Antibody Fv variants against a HicB-like antitoxin domain

The target is the HicB-like antitoxin of toxin-antitoxin system domain-containing protein.

Target sequence (residues written without a prefix): MMKFTVILEEGEDGYIIAHVPALKGCHTQGKTRDEALKNAKEAIEAYIGSLKKHNEPVPEDVNAVVIDA

Starting Fv (heavy chain H:, light chain L:, each numbered sequentially): VH: QVQLVESGGGVVRPGRSLRLSCAASGFTFSDYTMNWVRQAPGKGLEWVAYISYDSSQKYYRDSVKGRFTISRDDSKNTLYLQMNSLRTEDTAVYYCARDDYEEDEDIRILLGMEVWGLGTTVTVSS VL: DIVMTQSPLSLSVTPGEPASISCRSSQSLVYGKRAKLLDWYLQKPGHSPQLLIYLGSNRASGVPDRFSGSGSGTEYTLKISRVEAEDVGVYYCMQRYVTPLTFGQGTKLEIK

Structure prediction before any mutation:
């Protein structure tokens, strides 16, 4: 199973934001840490599914943050 | 139980080569990005290189590009740093450090470098 | 390369008193809207470095709550609310926004 690195941050309104640096534009949020992570897993699946449907390569995970992600 | 042990340091003259090893135990080595960080005597920490868990990404500080090669052998749970054309400014204690994650099924949450070895000393002198 | 500048480079603190260390980066370390790609490390005398704070403000496992990280953009601060003897060592900030990863110069903390 391919794994993706997630970065968590707390938003101003108390929401938790989950970023997926390897997948451009892929971030989610939730009222709790668990909700944000659950939404991130779903977003990753949808993102990957869209790439495969359009015959686009799935990006490799990143281990250091990319400046224009 | 999680452990990193560096070896291969020594005293060499400028222009020579050394290969450092970092033996990993107590975790699934192939899941982790690994770093080399060095510290010259009496000086601060300096990141040298990292290699992604699948070896698809390798990055180096500019002063070592073309001279140093980071690699890994997952079958031996070992990280390597091949150091060629050594210079006096490469004199340092070299640490290996693991990028740590919190695992959650098919994702992992970035933490930082929580696991470090004890270091191995490289001295480059004429 | 992102230059990380720490101040002060050295401080001497009476036990029980607070300490504050600042770190300035030559460019913003914020990814997206708020992710702060700045870590803090402590190197105690004779030891390997240890992670204290990751991503601006998160305490690593086992780090006492007297340590806190704050800041955004190009300016970050590590605070110790009540310094203890075990806190002696050199503190480093490090950015992981872009390679090469770079550390500040270090701040040596001593006990009076």
């Amino acid at each position: 199973m391919m794994k993706f690195t997630v970065i968590l941050e707390e938003g101003e309104d108390g929401y938790i934001i989950a970023h997926v640096p390897a997948l451009k534009g892929c971030h989610t949020q939730g009222k709790t840490r668990d909700e944000a992570l659950k939404n991130a897993k779903e977003a990753i699946e949808a993102y990957i599914g869209s790439l495969k449907k359009h015959n686009e390569p799935v990006p490799e995970d990143v281990n250091a943050v990319v400046i224009d992600a | 139980q999680v452990q990193l042990v560096e070896s291969g340091g020594g005293v060499v003259r400028p222009g020579r080569s050394l290969r450092l090893s970092c033996a990993a135990s107590g975790f699934t080595f192939s899941d982790y990005t690994m770093n080399w960080v060095r510290q010259a005597p009496g000086k601060g920490l300096e990141w040298v290189a990292y290699i992604s868990y699948d070896s698809s990404q390798k990055y180096y500080r500019d002063s070592v590009k073309g001279r140093f090669t980071i690699s890994r052998d997952d079958s031996k749970n070992t990280l390597y740093l091949q150091m060629n054309s050594l210079r006096t400014e490469d004199t340092a204690v070299y640490y290996c450090a693991r990028d740590d994650y919190e695992e959650d099924e098919d994702i992992r949450i970035l933490l930082g470098m929580e696991v470090w070895g004890l270091g191995t000393t490289v001295t480059v002198s004429s | 390369d992102i230059v990380m500048t720490q101040s002060p480079l050295s401080l001497s603190v009476t036990p029980g008193e607070p300490a504050s260390i600042s770190c300035r980066s030559s460019q913003s370390l914020v990814y997206g809207k708020r992710a702060k790609l700045l870590d803090w490390y402590l190197q105690k005398p004779g030891h390997s470095p240890q992670l204290l704070i990751y991503l601006g403000s998160n305490r690593a496992s086992g780090v006492p709550d007297r340590f806190s990280g704050s800041g955004s953009g190009t300016e970050y601060t590590l605070k110790i609310s009540r310094v203890e003897a075990e806190d002696v060592g050199v503190y480093y900030c490090m950015q992981r926004y872009v390679t090469p990863l770079t550390f500040g110069q270090g701040t040596k903390l001593e006990i009076k």

All structures and binding outcomes here are computed predictions, and none is measured.

Variant 1. L:L101Y replaces a leucine in CDR-L3. The starting design cannot be placed reliably on the target, so the leucine's contacts are unknown. Predicted binding improves, and this variant becomes the working design. The complex now has a defined pose, with L:Y101 resting against V65. The larger ring probably reaches a nonpolar surface that leucine covers less well.

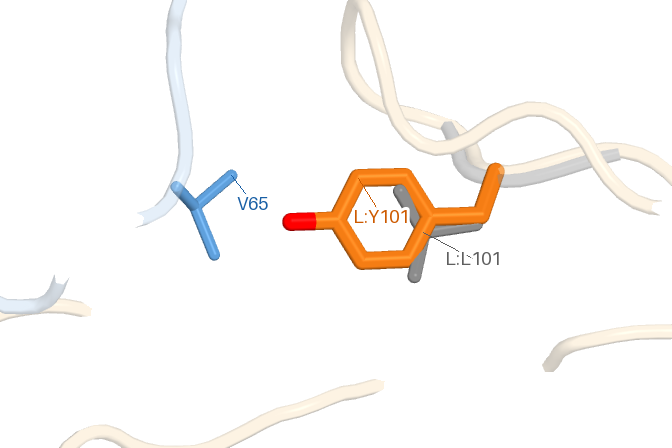
L:L101Y with target V65, the old binder overlaid on the new pose; in close-ups the old side chain is gray, the new one orange and target residues blue. Dashes in these pictures mark polar contacts in a single prediction; the text goes by what most predictions agree on, which may be fewer bonds.

Variant 2. L:K33H changes a CDR-L1 lysine that only grazes E9. With it installed, the binder is expected to perform about equally, and the working design keeps lysine. L:H33 lies against target H27 and hydrogen bonds to it, while the neighboring L:R34 loses its salt bridge to E12. The gain and the loss may roughly cancel.

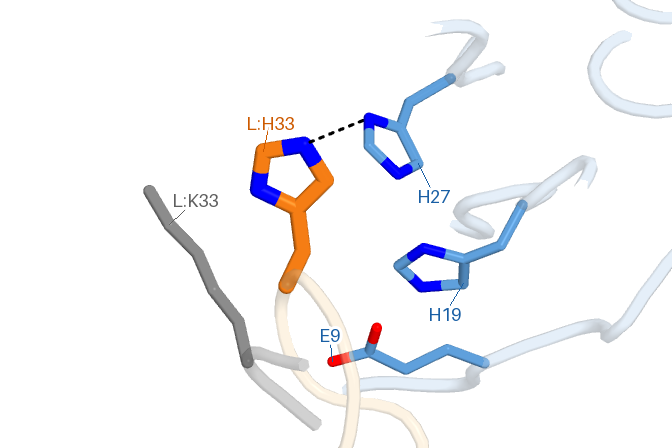
L:K33H with target E9, H19 and H27.

Variant 3. H:L110H/L:L37Q replaces two leucines. H:L110, in CDR-H3, shares a backbone hydrogen bond with V6 and packs against I7 and A64; L:L37, in CDR-L1, contacts V66. The pair makes the Fv bind far worse in the prediction and is set aside. No reliable pose remains. Polar side chains probably suit these aliphatic partners poorly, since burying them costs their hydrogen bonds to water, but the two effects cannot be separated.

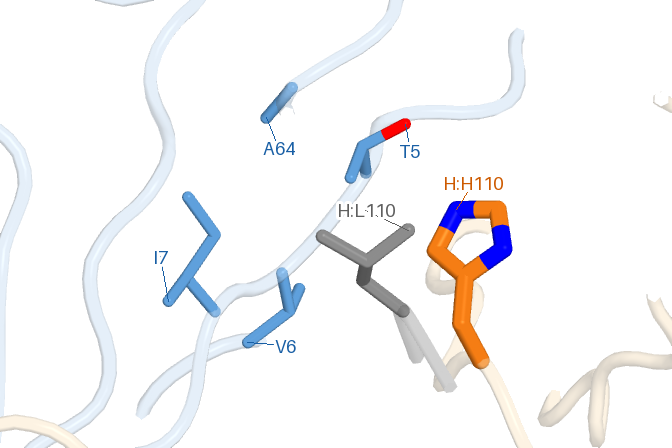
H:L110H with target T5, V6, I7 and A64.

Variant 4. H:D106L changes a CDR-H3 aspartate whose backbone pairs with that of F4. The computed outcome is a binder likely looser than the working design, so aspartate stays. Leucine keeps the backbone bond and adds packing against K41, I44 and E45 on a target helix. Elsewhere, H:Y53 meets D61, H:D99 hydrogen bonds to N63 and H:D104 gains a backbone hydrogen bond to K3, while H:E105 loses its salt bridge to K41. These changes are mostly gains and do not readily explain the decline.

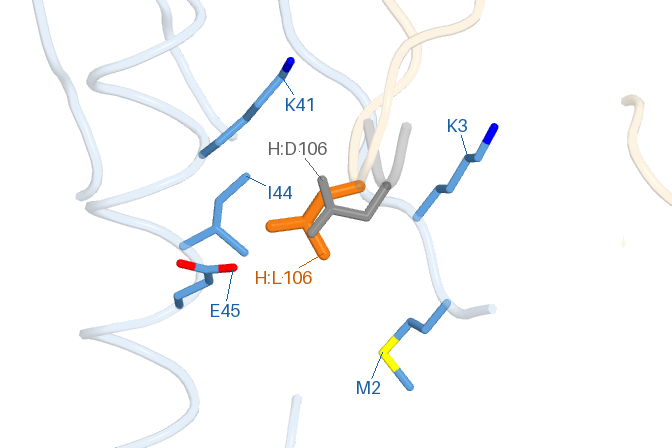
H:D106L with target M2, K3, K41, I44 and E45.

Variant 5. H:R108Y/L:Y101M alters both CDR3 loops. H:R108 pairs its backbone with F4 and V6, contacts and hydrogen bonds to T5, and forms a salt bridge with D61; L:Y101 sits against V65. Modelled binding is impaired, and neither mutation is kept. The Fv no longer settles into a dependable position. Tyrosine cannot supply the positive charge facing D61, and methionine lacks the flat ring that covers V65, so either change could be responsible.

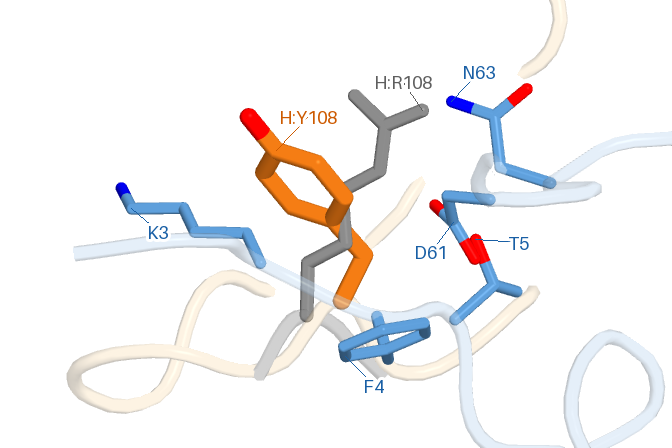
H:R108Y with target K3, F4, T5, D61 and N63.

Variant 6. H:D104Q/H:I109L/L:L55V changes two CDR-H3 residues and one in CDR-L2. H:D104 forms a salt bridge with K41, H:I109 packs against L8 and L37, and L:L55 lightly brushes I7 and L8. With these installed, the binder is predicted to be far inferior, and the working design stands. The new contacts cannot be assigned with confidence. Although each substitution looks mild, together they remove a charge and reshape two nonpolar side chains, which may spoil a close fit.

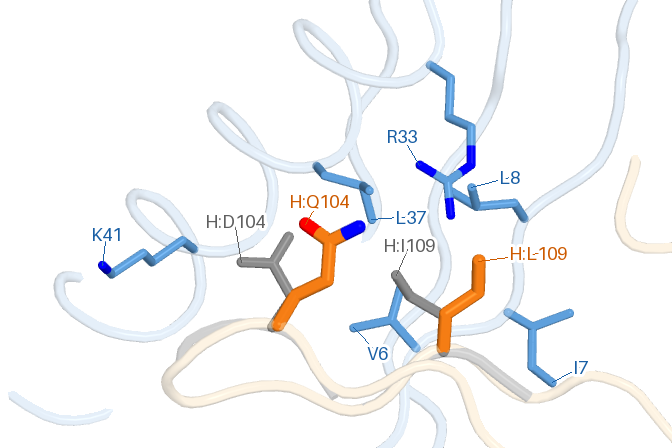
H:I109L and H:D104Q with target V6, I7, L8, R33, L37 and K41.

Variant 7. L:Y31L/L:R34H/L:A35R rewrites part of CDR-L1. L:Y31 contacts V66, while L:R34 and L:A35 each touch E9 and make a backbone hydrogen bond to it. L:R34 also lies against G11 and forms a salt bridge with E12. In the model, the set makes the Fv bind far worse, and it is dropped. There is no trustworthy pose to inspect. A bulky arginine in place of alanine may crowd the loop away from E9, though losing the ring or the salt bridge could also contribute.

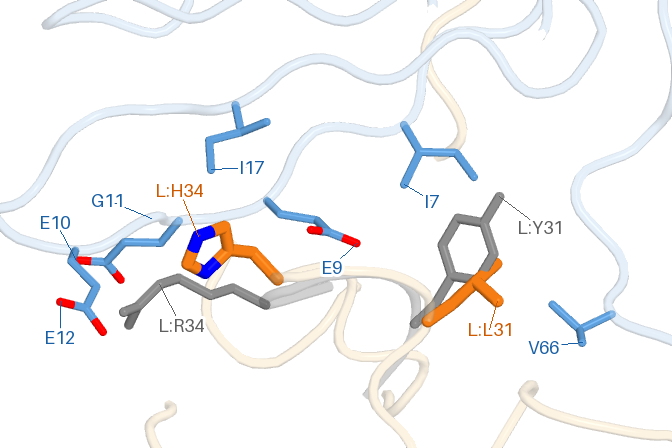
L:R34H and L:Y31L with target I7, E9, E10, G11, E12, I17 and V66.

Variant 8. H:Y101M replaces the CDR-H3 tyrosine that hydrogen bonds to N63. The prediction is a looser binder than the working design, which keeps tyrosine. The placement of the Fv becomes uncertain. Methionine has neither the hydroxyl nor the rigid ring, so this single mutation suggests that the bond to N63, or the ring's support of the loop, matters.

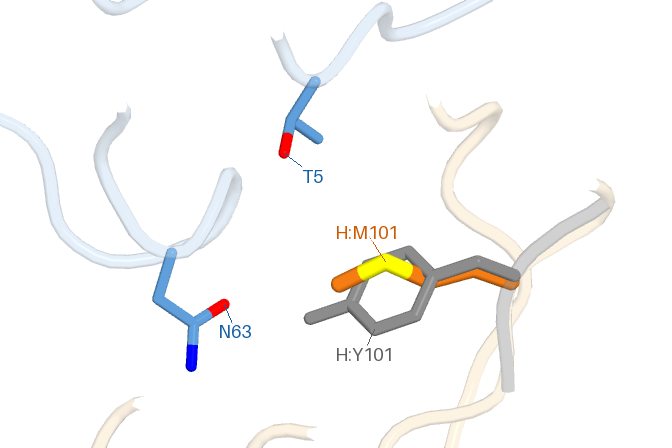
H:Y101M with target T5 and N63.

Variant 9. L:L37K changes the CDR-L1 leucine that contacts V66. Predicted binding is severely impaired, and leucine is retained. The model finds no convincing arrangement of the complex. A charged amine is probably costly against this nonpolar patch, a reading consistent with variant 3, which includes a polar glutamine at the same position.

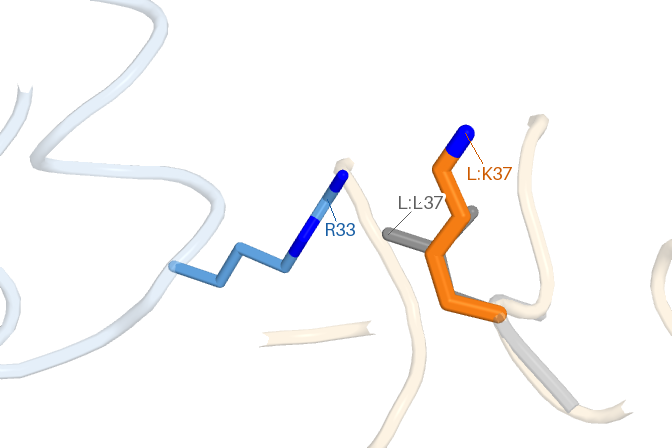
L:L37K with target R33, the old binder overlaid on the new pose.

Variant 10. H:D106F/H:I107L changes adjacent CDR-H3 residues. H:D106 makes its backbone bond with F4, and H:I107 contacts V6 and K41. With both installed, the binder is expected to be far superior, and it becomes the working design. H:F106 keeps the backbone bond and lays its ring against M1, K41 and I44, while H:L107 reaches L37 as well as V6 and K41. H:Q57 gains a hydrogen bond to the D61 backbone, and H:D99 gains one to N63. H:R108 trades its T5 contacts for packing against K3, and L:R34 stops packing against E12. The likely benefit is fuller coverage of the nonpolar surface between the target's first strand and the helix, though this variant alone cannot divide the credit.

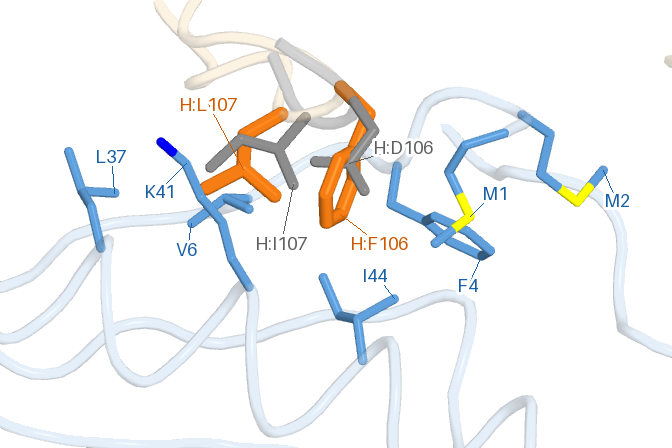
H:I107L and H:D106F with target M1, M2, F4, V6, L37, K41 and I44.

Variant 11. H:Y53K/H:Q57F/H:I109R spans two heavy-chain loops. In CDR-H2, H:Y53 skims K3 and D61, and H:Q57 hydrogen bonds to the D61 backbone; in CDR-H3, H:I109 sits against L8 and L37. The combination makes the Fv bind far worse by prediction and is not carried forward. Its binding geometry is unresolved. Placing arginine's charge against two leucines is a plausible cause, but the CDR-H2 mutations may share the cost.

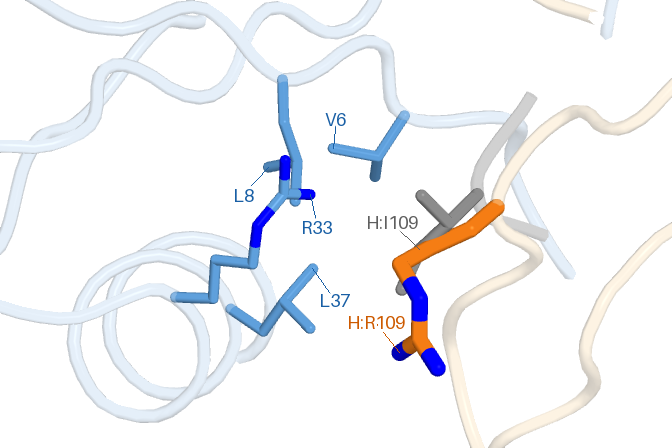
H:I109R with target V6, L8, R33 and L37.

Variant 12. H:Y53L changes only the CDR-H2 tyrosine at the edge of K3 and D61. The modelled outcome is a binder likely looser than the working design, so tyrosine stays. Leucine makes just a glancing contact with N63. The hydrogen bonds from H:Q57 to D61 and from H:D99 to N63 disappear, as does packing between L:Y31 and V65, while L:R34 and L:A35 pick up I17 and H19, respectively. Despite touching little itself, the tyrosine may help position the Fv along the target's C-terminal loop.

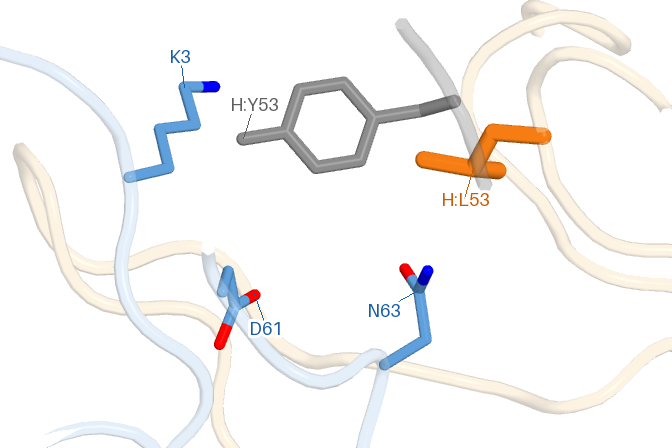
H:Y53L with target K3, D61 and N63.

Variant 13. H:Q57F/H:E105Y puts aromatic rings at two polar positions. H:Q57 bonds to the D61 backbone, and H:E105, in CDR-H3, lies against K41 and forms a salt bridge with it. Computed binding is impaired, and the working design is unchanged. H:F57 scarcely reaches E60 and D61, while H:Y105 still contacts K41 but without the charge pairing. The lost polar interactions or the added bulk may be at fault; neither mutation is tested alone.

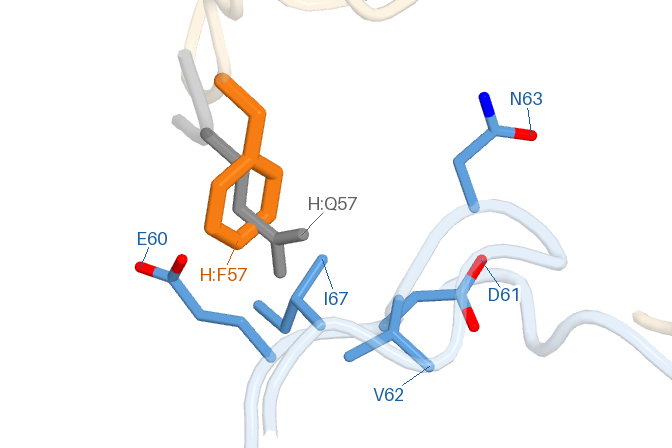
H:Q57F with target E60, D61, V62, N63 and I67.

Variant 14. H:L110N/L:R96M replaces the CDR-H3 leucine that pairs with the V6 backbone and covers I7, along with a CDR-L3 arginine in marginal contact with A64 and V65. With these installed, the binder is predicted to be much inferior, and both are discarded. No credible pose emerges. As in variant 3, a polar residue at H:110 accompanies a large loss, suggesting that I7 needs a nonpolar partner. Both variants carry a second mutation, however.

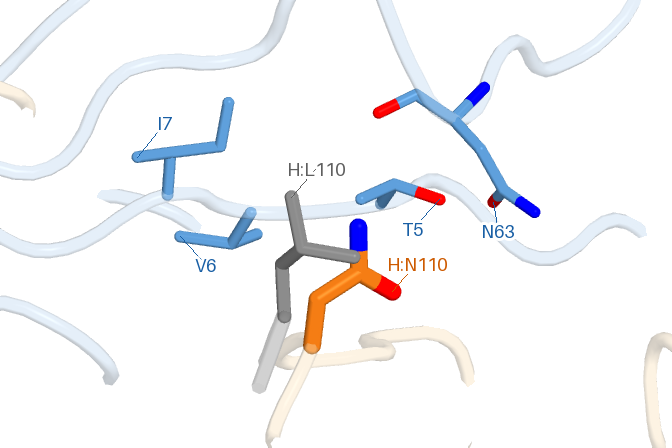
H:L110N with target T5, V6, I7 and N63.

Variant 15. L:Y97L changes a CDR-L3 tyrosine that packs against V66 and shares a backbone hydrogen bond with it. The mutation leaves the Fv binding about the same in the prediction, and the working design keeps tyrosine. Leucine gives up the V66 contacts and rests on V65. Exchanging one valine partner for the next appears to be a roughly even trade.

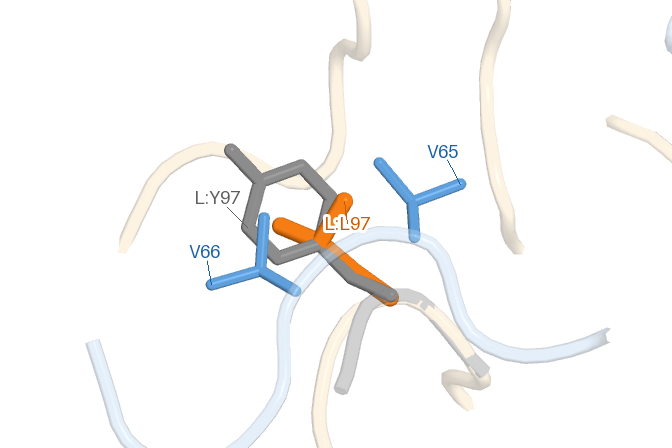
L:Y97L with target V65 and V66.

Variant 16. H:L107I restores the starting residue at a CDR-H3 position where leucine contacts V6, L37 and K41. The expected outcome is a looser binder than the working design, so leucine remains. Isoleucine keeps V6 and K41 but misses L37, and new packing of H:D104 against K41 and L:Y97 against I67 does not compensate. This isolates one half of variant 10 and shows that leucine contributes when H:F106 is present. Branching one carbon farther from the backbone probably lets it fill the space toward L37.

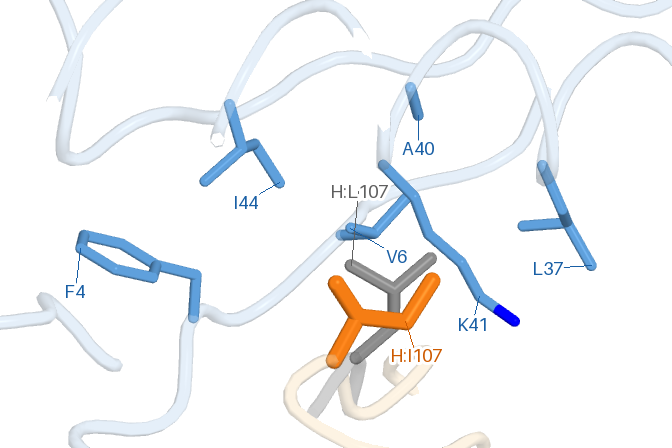
H:L107I with target F4, V6, L37, A40, K41 and I44.

Variant 17. H:F106Y/H:L107N/L:L37M changes three nonpolar residues. H:F106 covers M1, K41 and I44 and pairs with the F4 backbone, H:L107 contacts V6, L37 and K41, and L:L37 now lies against I7 and V65. Predicted binding is greatly impaired, and the set is rejected. The pose is too uncertain to yield contacts. A hydroxyl and an amide may be hard to bury between strand and helix, although an effect of the light-chain methionine cannot be excluded.

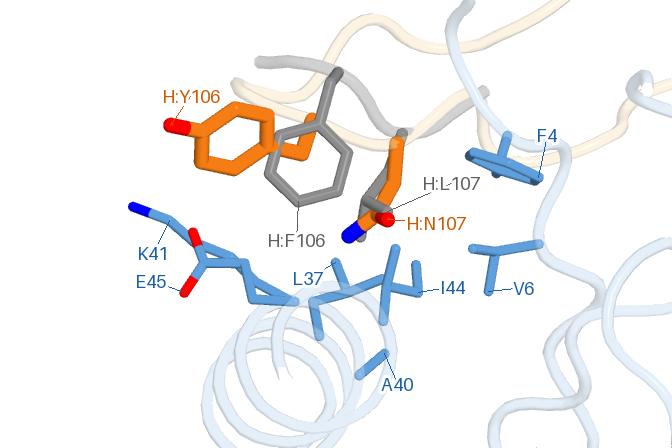
H:F106Y and H:L107N with target F4, V6, L37, A40, K41, I44 and E45.

Variant 18. H:E105G/H:R108K/L:R34N changes three charged residues. H:E105 contacts K41 and forms a salt bridge with it. H:R108 lies against K3 and pairs its backbone with F4 and V6, while L:R34 touches G11 and makes a backbone hydrogen bond to E9. With these installed, the binder is predicted to be superior and becomes the working design. H:K108 keeps the K3 contact and both backbone bonds, adding packing against F4 and a salt bridge to D61. H:G105 hardly touches K41, and L:N34 keeps the E9 bond but leaves G11. The lysine's contacts may account for the gain, or glycine may ease the turn of the loop; no mutation is isolated. The H:E105 salt bridge appears dispensable here, so its loss is a doubtful explanation for variants 4 and 13.

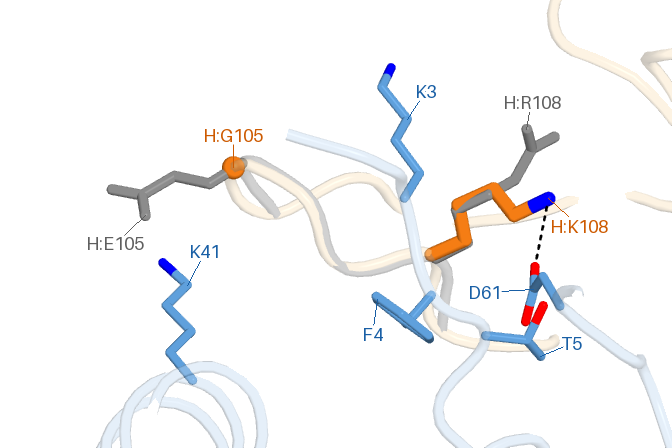
H:R108K and H:E105G with target K3, F4, T5, K41 and D61.

The best design overall is variant 18, predicted to bind far better than the start and modelled with a confident interface. It carries H:E105G/H:D106F/H:I107L/H:R108K/L:R34N/L:L101Y.

Final sequence: VH: QVQLVESGGGVVRPGRSLRLSCAASGFTFSDYTMNWVRQAPGKGLEWVAYISYDSSQKYYRDSVKGRFTISRDDSKNTLYLQMNSLRTEDTAVYYCARDDYEEDGFLKILLGMEVWGLGTTVTVSS VL: DIVMTQSPLSLSVTPGEPASISCRSSQSLVYGKNAKLLDWYLQKPGHSPQLLIYLGSNRASGVPDRFSGSGSGTEYTLKISRVEAEDVGVYYCMQRYVTPYTFGQGTKLEIK

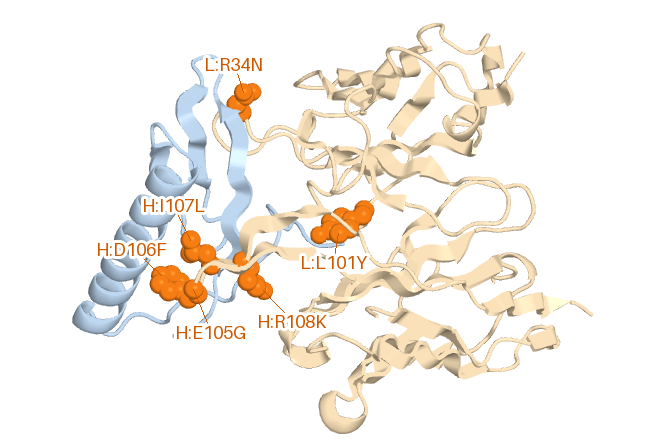
The whole final complex, with the target pale blue, the binder pale orange and the side chains that differ from the start as orange spheres.

The predictions favor a binder whose CDR-H3 runs alongside the target's first strand, with the backbones of H:106, H:108 and H:110 bonded to F4 and V6. The side chains along this stretch are mostly nonpolar, and their shape matters. Phenylalanine at H:106 covers M1 and the helix around K41 and I44, leucine at H:107 spans V6, L37 and K41, H:I109 meets L8 and L37, and H:L110 covers I7. Complementary charges surround this core, with H:K108 facing D61, and H:E102, H:E103 and H:D104 facing R33, K3 and K41, respectively.

Along the target's C-terminal loop, the favored design offers hydrogen bonds from H:Y50, H:D99 and H:Y101 to N63, and from H:Q57 to the D61 backbone. Tyrosine is preferred to leucine at H:53 and L:101, although neither is a main contact in the final model. The light chain adds nonpolar cover, with L:L37 and L:L55 on I7, L:Y31 on H19, P21 and V65, and L:V98 on I67, while L:N34 and L:A35 hold E9 through backbone hydrogen bonds. L:33 and L:97 each tolerate the one substitution tried.

The predictions disfavor lysine at L:37, methionine at H:101 and isoleucine at H:107, and leucine alone at H:106 shows that extra nonpolar contact is not always a gain. On the less direct evidence of combined mutations, they also argue against crowding CDR-L1 near E9 and against polar or charged side chains at H:107, H:109 and H:110.